# Substitutions in an antibody Fv directed at a bacterial plasmid stabilization system protein

The binder, an antibody Fv, covered a largely helical surface of a bacterial plasmid stabilization system protein, where a hydrophobic patch lay among charged and polar side chains. All structures and effects on binding described here came from computation rather than measurement.

Target sequence: MHVKWLRTALKNLDDELEYIAREDHELAVKIYAHIQDAVDNLKQFPDSSRPGRIFGTRELVISRYNYLIPYRVREDVVEILRVFHTSRKQPIKW

Starting design: VH: QVQLQESGPGLVKPSETLSLTCTVSGFSVSDYSLHWVRQAPGKGLEWLGVIIYNGITAYNTPFTSRLTISVDTSKNQFSLKLSSVTAADTAVYYCARRELAALQHWGQGTLVTVSS VL: EIVLTQSPDFQSVTPKEKVTITCRASQSVGDYLHWYQQKPDQSPKLLIKHASELESGIPSRFSGSGSGTDFTLTINSLEAEDAATYYCQQSESSLNTFGQGTKLEIK

Computed backbone of the complex, before any changes:
Amino acid sequence: MHVKWLRTALKNLDDELEYIAREDHELAVKIYAHIQDAVDNLKQFPDSSRPGRIFGTRELVISRYNYLIPYRVREDVVEILRVFHTSRKQPIKW
Amino acid sequence: QVQLQESGPGLVKPSETLSLTCTVSGFSVSDYSLHWVRQAPGKGLEWLGVIIYNGITAYNTPFTSRLTISVDTSKNQFSLKLSSVTAADTAVYYCARRELAALQHWGQGTLVTVSS
Amino acid sequence: EIVLTQSPDFQSVTPKEKVTITCRASQSVGDYLHWYQQKPDQSPKLLIKHASELESGIPSRFSGSGSGTDFTLTINSLEAEDAATYYCQQSESSLNTFGQGTKLEIK
Repeated sequence: MHVKWLRTALKNLDDELEYIAREDHELAVKIYAHIQDAVDNLKQFPDSSRPGRIFGTRELVISRYNYLIPYRVREDVVEILRVFHTSRKQPIKW
Repeated sequence: QVQLQESGPGLVKPSETLSLTCTVSGFSVSDYSLHWVRQAPGKGLEWLGVIIYNGITAYNTPFTSRLTISVDTSKNQFSLKLSSVTAADTAVYYCARRELAALQHWGQGTLVTVSS
Repeated sequence: EIVLTQSPDFQSVTPKEKVTITCRASQSVGDYLHWYQQKPDQSPKLLIKHASELESGIPSRFSGSGSGTDFTLTINSLEAEDAATYYCQQSESSLNTFGQGTKLEIK
């Protein structure tokens, strides 16, 4: 089971980490580590997250830092689709 | 296989800059959090700092003014520079990769001696 | 800074005995506490991650327990090859820290 980050998900992640790092580099590193650990855990437990609001997806919730990470499983690949901060307005379509 | 290997000068003069490179294989430096740890002779492990894929770093507090960690994605390497060294900086220096919260993969370490 | 304090600093032990090493954190680290073994002139080796998860290839005589601030590494039946220094490490903070180490020697 492999993880693939779509370019839009990487862009979301970059933007979030740069936003945080403007005020707190240590917090940006800590948040990245937790996101990466949670995503890596999907390699063993790809069905552990709740069903997503879009059919065929699941949503990894990182409640501690208010992130929601939609993903889907295709054969032996976990595709990371987006990284949303739950305190900000999410796109209706994505 | 995942491998990390430290390289650099074994002897550095006091007040100069210690510079080390970690060359990695079996993964890309852009995919993981990458750490430096050192161990003075006969002493315990001392965490120095971390860099993530986009160049954001965090450094152990005593080192914030002297330490720079950087990444070179084209060479699949990351590096450490420690300025204004003293004999207290004599140590074995390790690079390590974080995986599932722990430092799962370590280099073999390289001894750096700070001496006139 | 999260300070990790191990106990004991040193222990001389007999083969086949049960050995217990403790690690106390100055503030909660949840289960982000890991254990490493280091033999002379070698790199540290991960034994236990997330307080209690045995790393692949590590003998089942090693186990870990605890959460929050108080953690224990147990070697259930010591073997001669287990003579080493043991470190706890927390990764709850981006500023990681190690305990001071516990050296085990064989009597």

Numbering is sequential along each chain, and binder residues are labelled VH or VL. Each variant was made from the best design so far, termed the working design, and compared with it.

## The hydrophobic patch and its margins

The first variant combined VH S33K with VL L95F. VH S33 had only grazed target Y32, while VL L95 had rested against target E26. The sequence containing both substitutions was predicted to bind far more loosely and was set aside. It could not be placed reliably on the target. A long, charged lysine may have suited the nonpolar surroundings poorly, but its effect could not be separated from that of the phenylalanine.

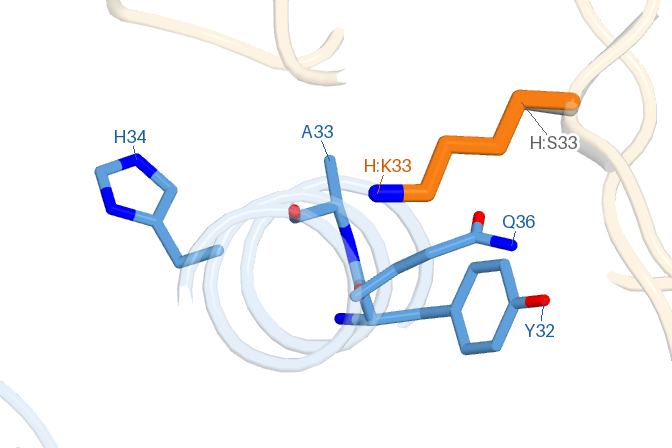
VH S33K laid onto the earlier design's pose, with the old side chain in gray, the new in orange, and target Y32, A33, H34 and Q36 in blue. Dashes in these pictures mark polar contacts in a single prediction; the discussion ignores those that don't recur across predictions.

VH I52L altered a CDR-H2 residue that lay against target V29 and Y32. Predicted binding held steady, and the working design kept isoleucine. Leucine met the same two residues, while VH S33 settled against target Y32 and VH I56 lost contact with target H25. The two isomers probably offered much the same hydrophobic surface.

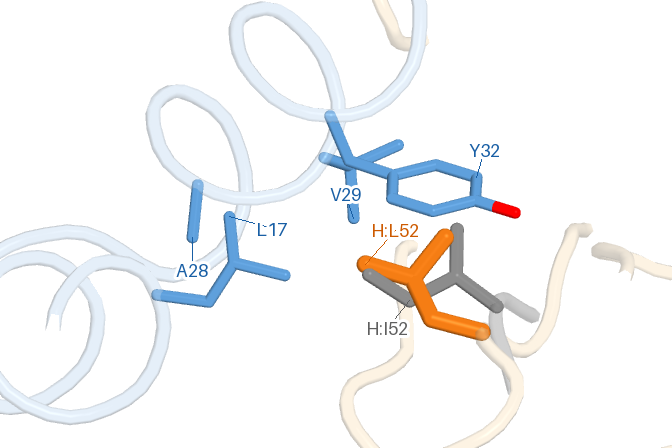
VH I52L beside target L17, A28, V29 and Y32.

VH V50I added one carbon to a side chain that had made only marginal contact with target V29. The calculations suggested a far less potent binder, so valine was retained. No dependable pose emerged to explain the loss, although so large a response to so small an addition may indicate a tightly enclosed position.

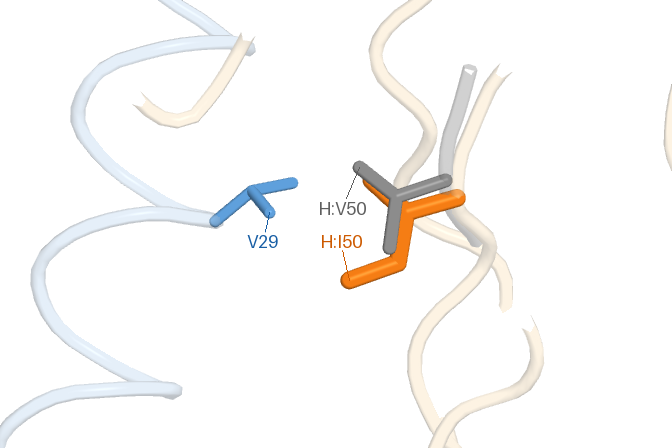
VH V50I shown with target V29.

VH I56F replaced an isoleucine nestled among target L17, A21, H25 and A28. This sequence was expected to bind more loosely and was not carried forward. Its position on the target was uncertain. A rigid, flat ring plausibly fitted this helical surface less well than an aliphatic side chain.

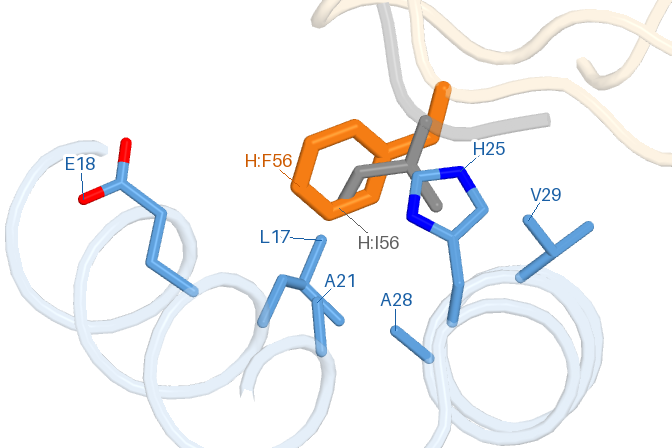
VH I56F among target L17, A21, H25 and A28.

The next variant paired VH I56Y, at the same site, with VL Y32F, which removed the hydroxyl from a tyrosine lying against target H34. Computed binding deteriorated relative to the working design, and neither substitution was kept. VH Y56 retained all four partners of the isoleucine, and VH S33 gained hydrogen bonds to target Q36, but VL F32 only brushed target H34 and D37. The cost may have come from the ring at VH 56, the diminished VL contact, or both.

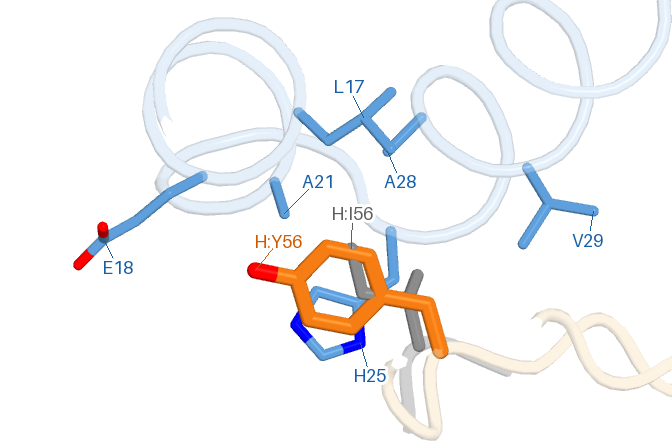
VH I56Y among target L17, A21, H25 and A28.

VH N54Y and VH T57S together changed two peripheral CDR-H2 residues. The asparagine had lightly touched target D14 and L17, and the threonine target H25 and V29. The pair was predicted to render the binder far less potent and was discarded. Without a reliable pose the cause remained open; either the bulk of tyrosine or the loss of threonine's branching could have disturbed the loop.

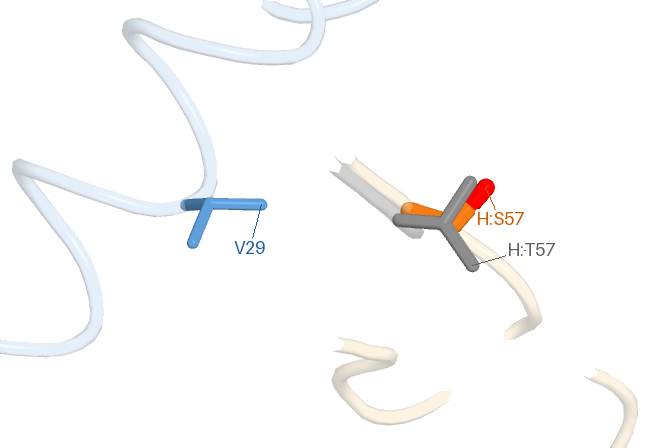
VH T57S shown with target V29.

## The VH loops along the target helices

VH E99Y changed a CDR-H3 glutamate that had no persistent contact with the target. The resulting sequence was predicted to bind more tightly and became the working design. The tyrosine lay against target D40. It probably helped both by adding contact surface and by removing a negative charge from an acidic neighbourhood.

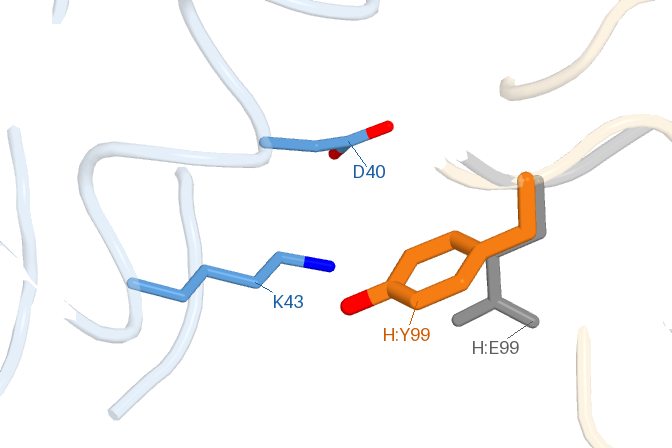
VH E99Y beside target D40 and K43.

VH Y32H and VH S33L were then introduced together in CDR-H1. VH Y32 had skimmed target Y32, D40 and K43, and VH S33 had scarcely reached target Y32. Modelled binding improved greatly, and both substitutions joined VH Y99 in the working design. VH L33 packed against target Y32, A33 and Q36, whereas VH H32 remained peripheral. Elsewhere, VH A58 lost contact with target E26, VH R98 lost its hydrogen bond to the backbone of target A33, and VH R97 came near the similarly charged target K43. Leucine filling a space left by serine was a plausible explanation for the gain, but neither substitution was tested alone.

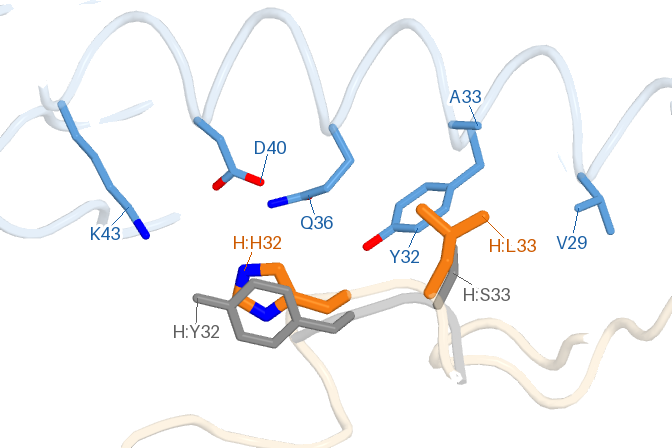
VH Y32H and VH S33L with target V29, Y32, A33, Q36, D40 and K43.

VH H32F replaced the new histidine, which had made glancing contacts with target Y32, Q36, D40 and K43. The binder was expected to remain about equally potent, and histidine stayed. Phenylalanine likewise touched the target only lightly, and VH R97 was no longer close to target K43. The identity of the ring seemed to matter little here.

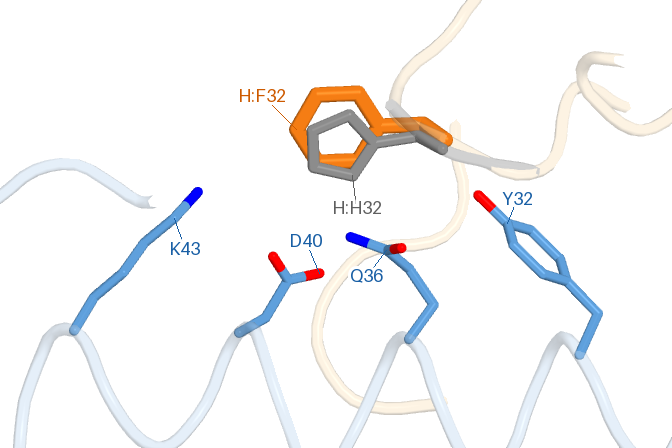
VH H32F beside target Y32, Q36, D40 and K43.

VH L33W enlarged the side chain seated against target Y32, A33 and Q36. The tryptophan-containing sequence was computed to bind far more loosely, and leucine was retained. No trustworthy pose was obtained. A space that accommodated leucine was probably too small for an indole ring.

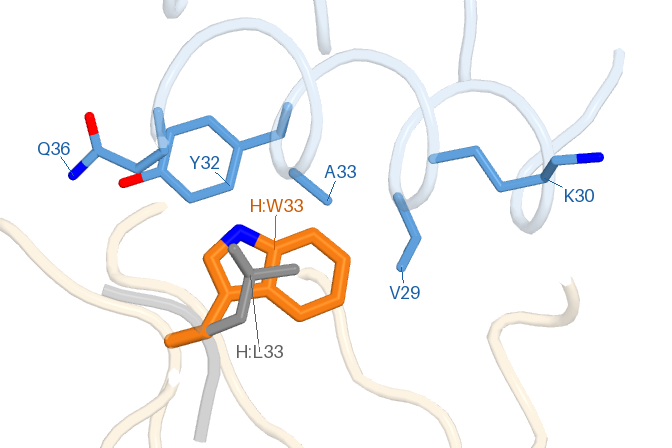
VH L33W with target V29, K30, Y32, A33 and Q36.

VH I56M placed an unbranched side chain where isoleucine contacted target L17, A21, H25 and A28. Predicted binding was essentially unchanged, and the substitution was not adopted. Methionine exchanged the contact with target A28 for one with target E18, and VL S94 ceased to pack against target E26. Its flexibility may have let it follow the surface in a way the aromatic replacements could not.

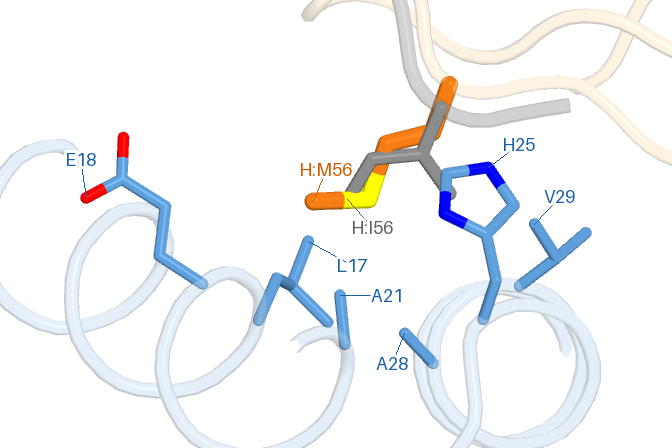
VH I56M among target L17, E18, A21, H25 and A28.

## CDR-H3, CDR-H1 and the polar rim

VH Q104D introduced a negative charge near the base of CDR-H3, where glutamine had made no lasting target contact. It was predicted to make the binder more potent and entered the working design. Aspartate made no lasting contact either, so direct interactions did not explain the gain. VH L33 lost its packing against target Q36, and VH R97 no longer lay near target K43. The aspartate may have paired with VH R97 and steadied the loop. Separation of the two positive charges seemed insufficient alone, since it had also accompanied VH H32F.

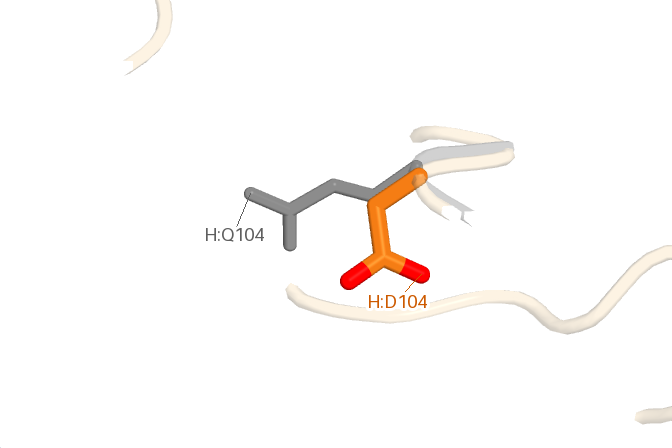
VH Q104D, with no target residue close enough to be drawn.

VH L33W was tried again in this background, where the leucine contacted target Y32 and A33. The sequence was predicted to bind far more loosely than the working design and was dropped. It again lacked a credible pose, supporting the inference that this position had a size limit whichever of the two residues occupied VH 104.

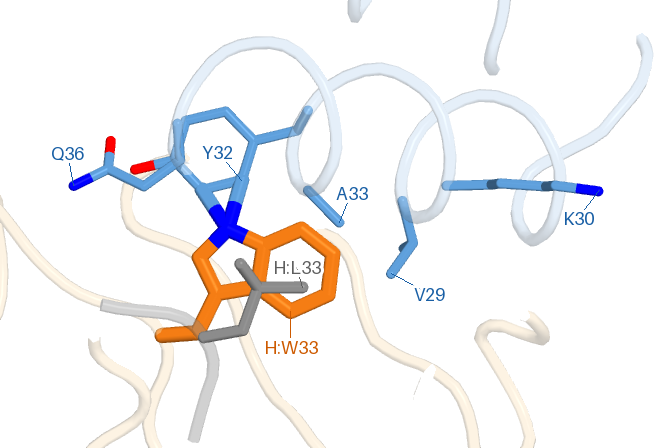
VH L33W shown with target V29, K30, Y32, A33 and Q36.

VL E92D shortened a CDR-L3 side chain that had formed salt bridges with target K30 and with target R64, a loop residue. Computed binding held level, and glutamate was kept. Aspartate bridged only to target R64, presumably because of its shorter reach. The second salt bridge may have contributed little, as is common for ion pairs exposed to water.

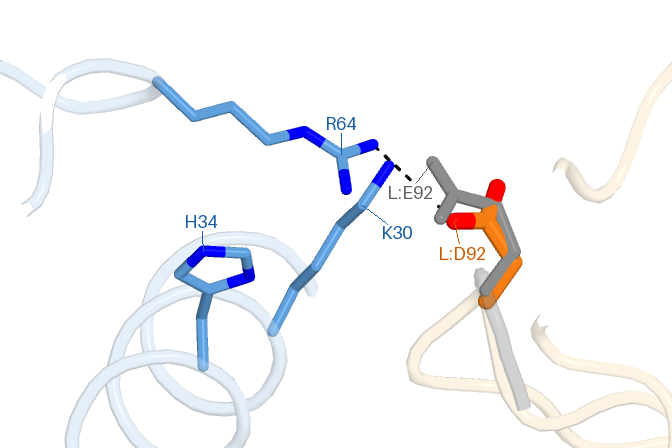
VL E92D beside target K30, H34 and R64.

VH A101Y enlarged a CDR-H3 residue whose backbone was hydrogen-bonded to target D37. The models suggested an about equally potent binder, so alanine remained. Tyrosine preserved the backbone bond, packed against target D37 and formed a hydrogen bond with target N41, while VH A58 regained contact with target E26. The cost of ordering the ring and stripping water from polar groups may have offset these additions.

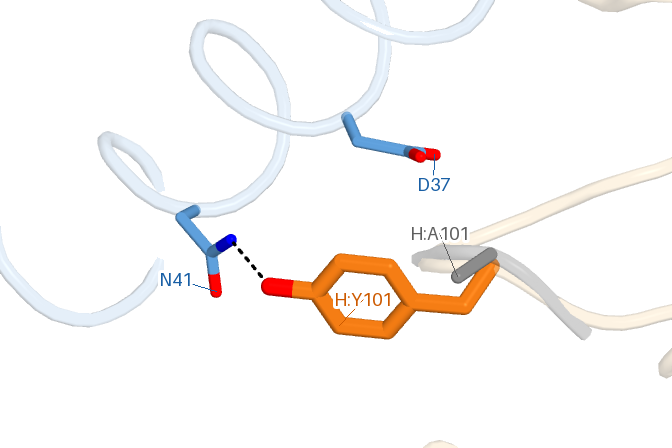
VH A101Y beside target D37 and N41.

## The interface as a whole

The best design carried VH Y32H, S33L, E99Y and Q104D with an unchanged VL. Its interface was modelled with confidence, and it was predicted to bind far more tightly than the starting design.

Final design: VH: QVQLQESGPGLVKPSETLSLTCTVSGFSVSDHLLHWVRQAPGKGLEWLGVIIYNGITAYNTPFTSRLTISVDTSKNQFSLKLSSVTAADTAVYYCARRYLAALDHWGQGTLVTVSS VL: EIVLTQSPDFQSVTPKEKVTITCRASQSVGDYLHWYQQKPDQSPKLLIKHASELESGIPSRFSGSGSGTDFTLTINSLEAEDAATYYCQQSESSLNTFGQGTKLEIK

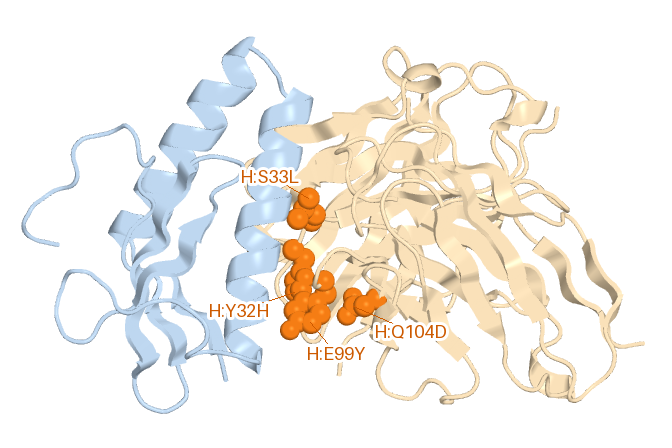
The final complex, with the target in pale blue, the binder in pale orange and the side chains that differ from the start as orange spheres.

On the hydrophobic patch, the predictions favored medium-sized aliphatic side chains: leucine at VH 33, introduced alongside VH H32, against target Y32 and A33; isoleucine or leucine at VH 52; and isoleucine or methionine at VH 56. In CDR-H3 they favored tyrosine over glutamate at VH 99, beside target D40, and aspartate over glutamine at VH 104.

Several contacts present in both the starting and final designs were never probed by substitution. These included VH Y53 against target L13, D14, L17 and Y32, the salt bridge from VH R98 to target D37, and VL S94 against target E26, V29 and K30. On the rim, either acidic residue served at VL 92 opposite target R64, and extra contacts at VH 101 brought no predicted advantage.

The predictions chiefly argued against excess bulk on the patch, namely tryptophan at VH 33, isoleucine at VH 50, and phenylalanine or possibly tyrosine at VH 56. They also disfavored VH S33K with VL L95F, and VH N54Y with VH T57S, although these were assessed only as pairs.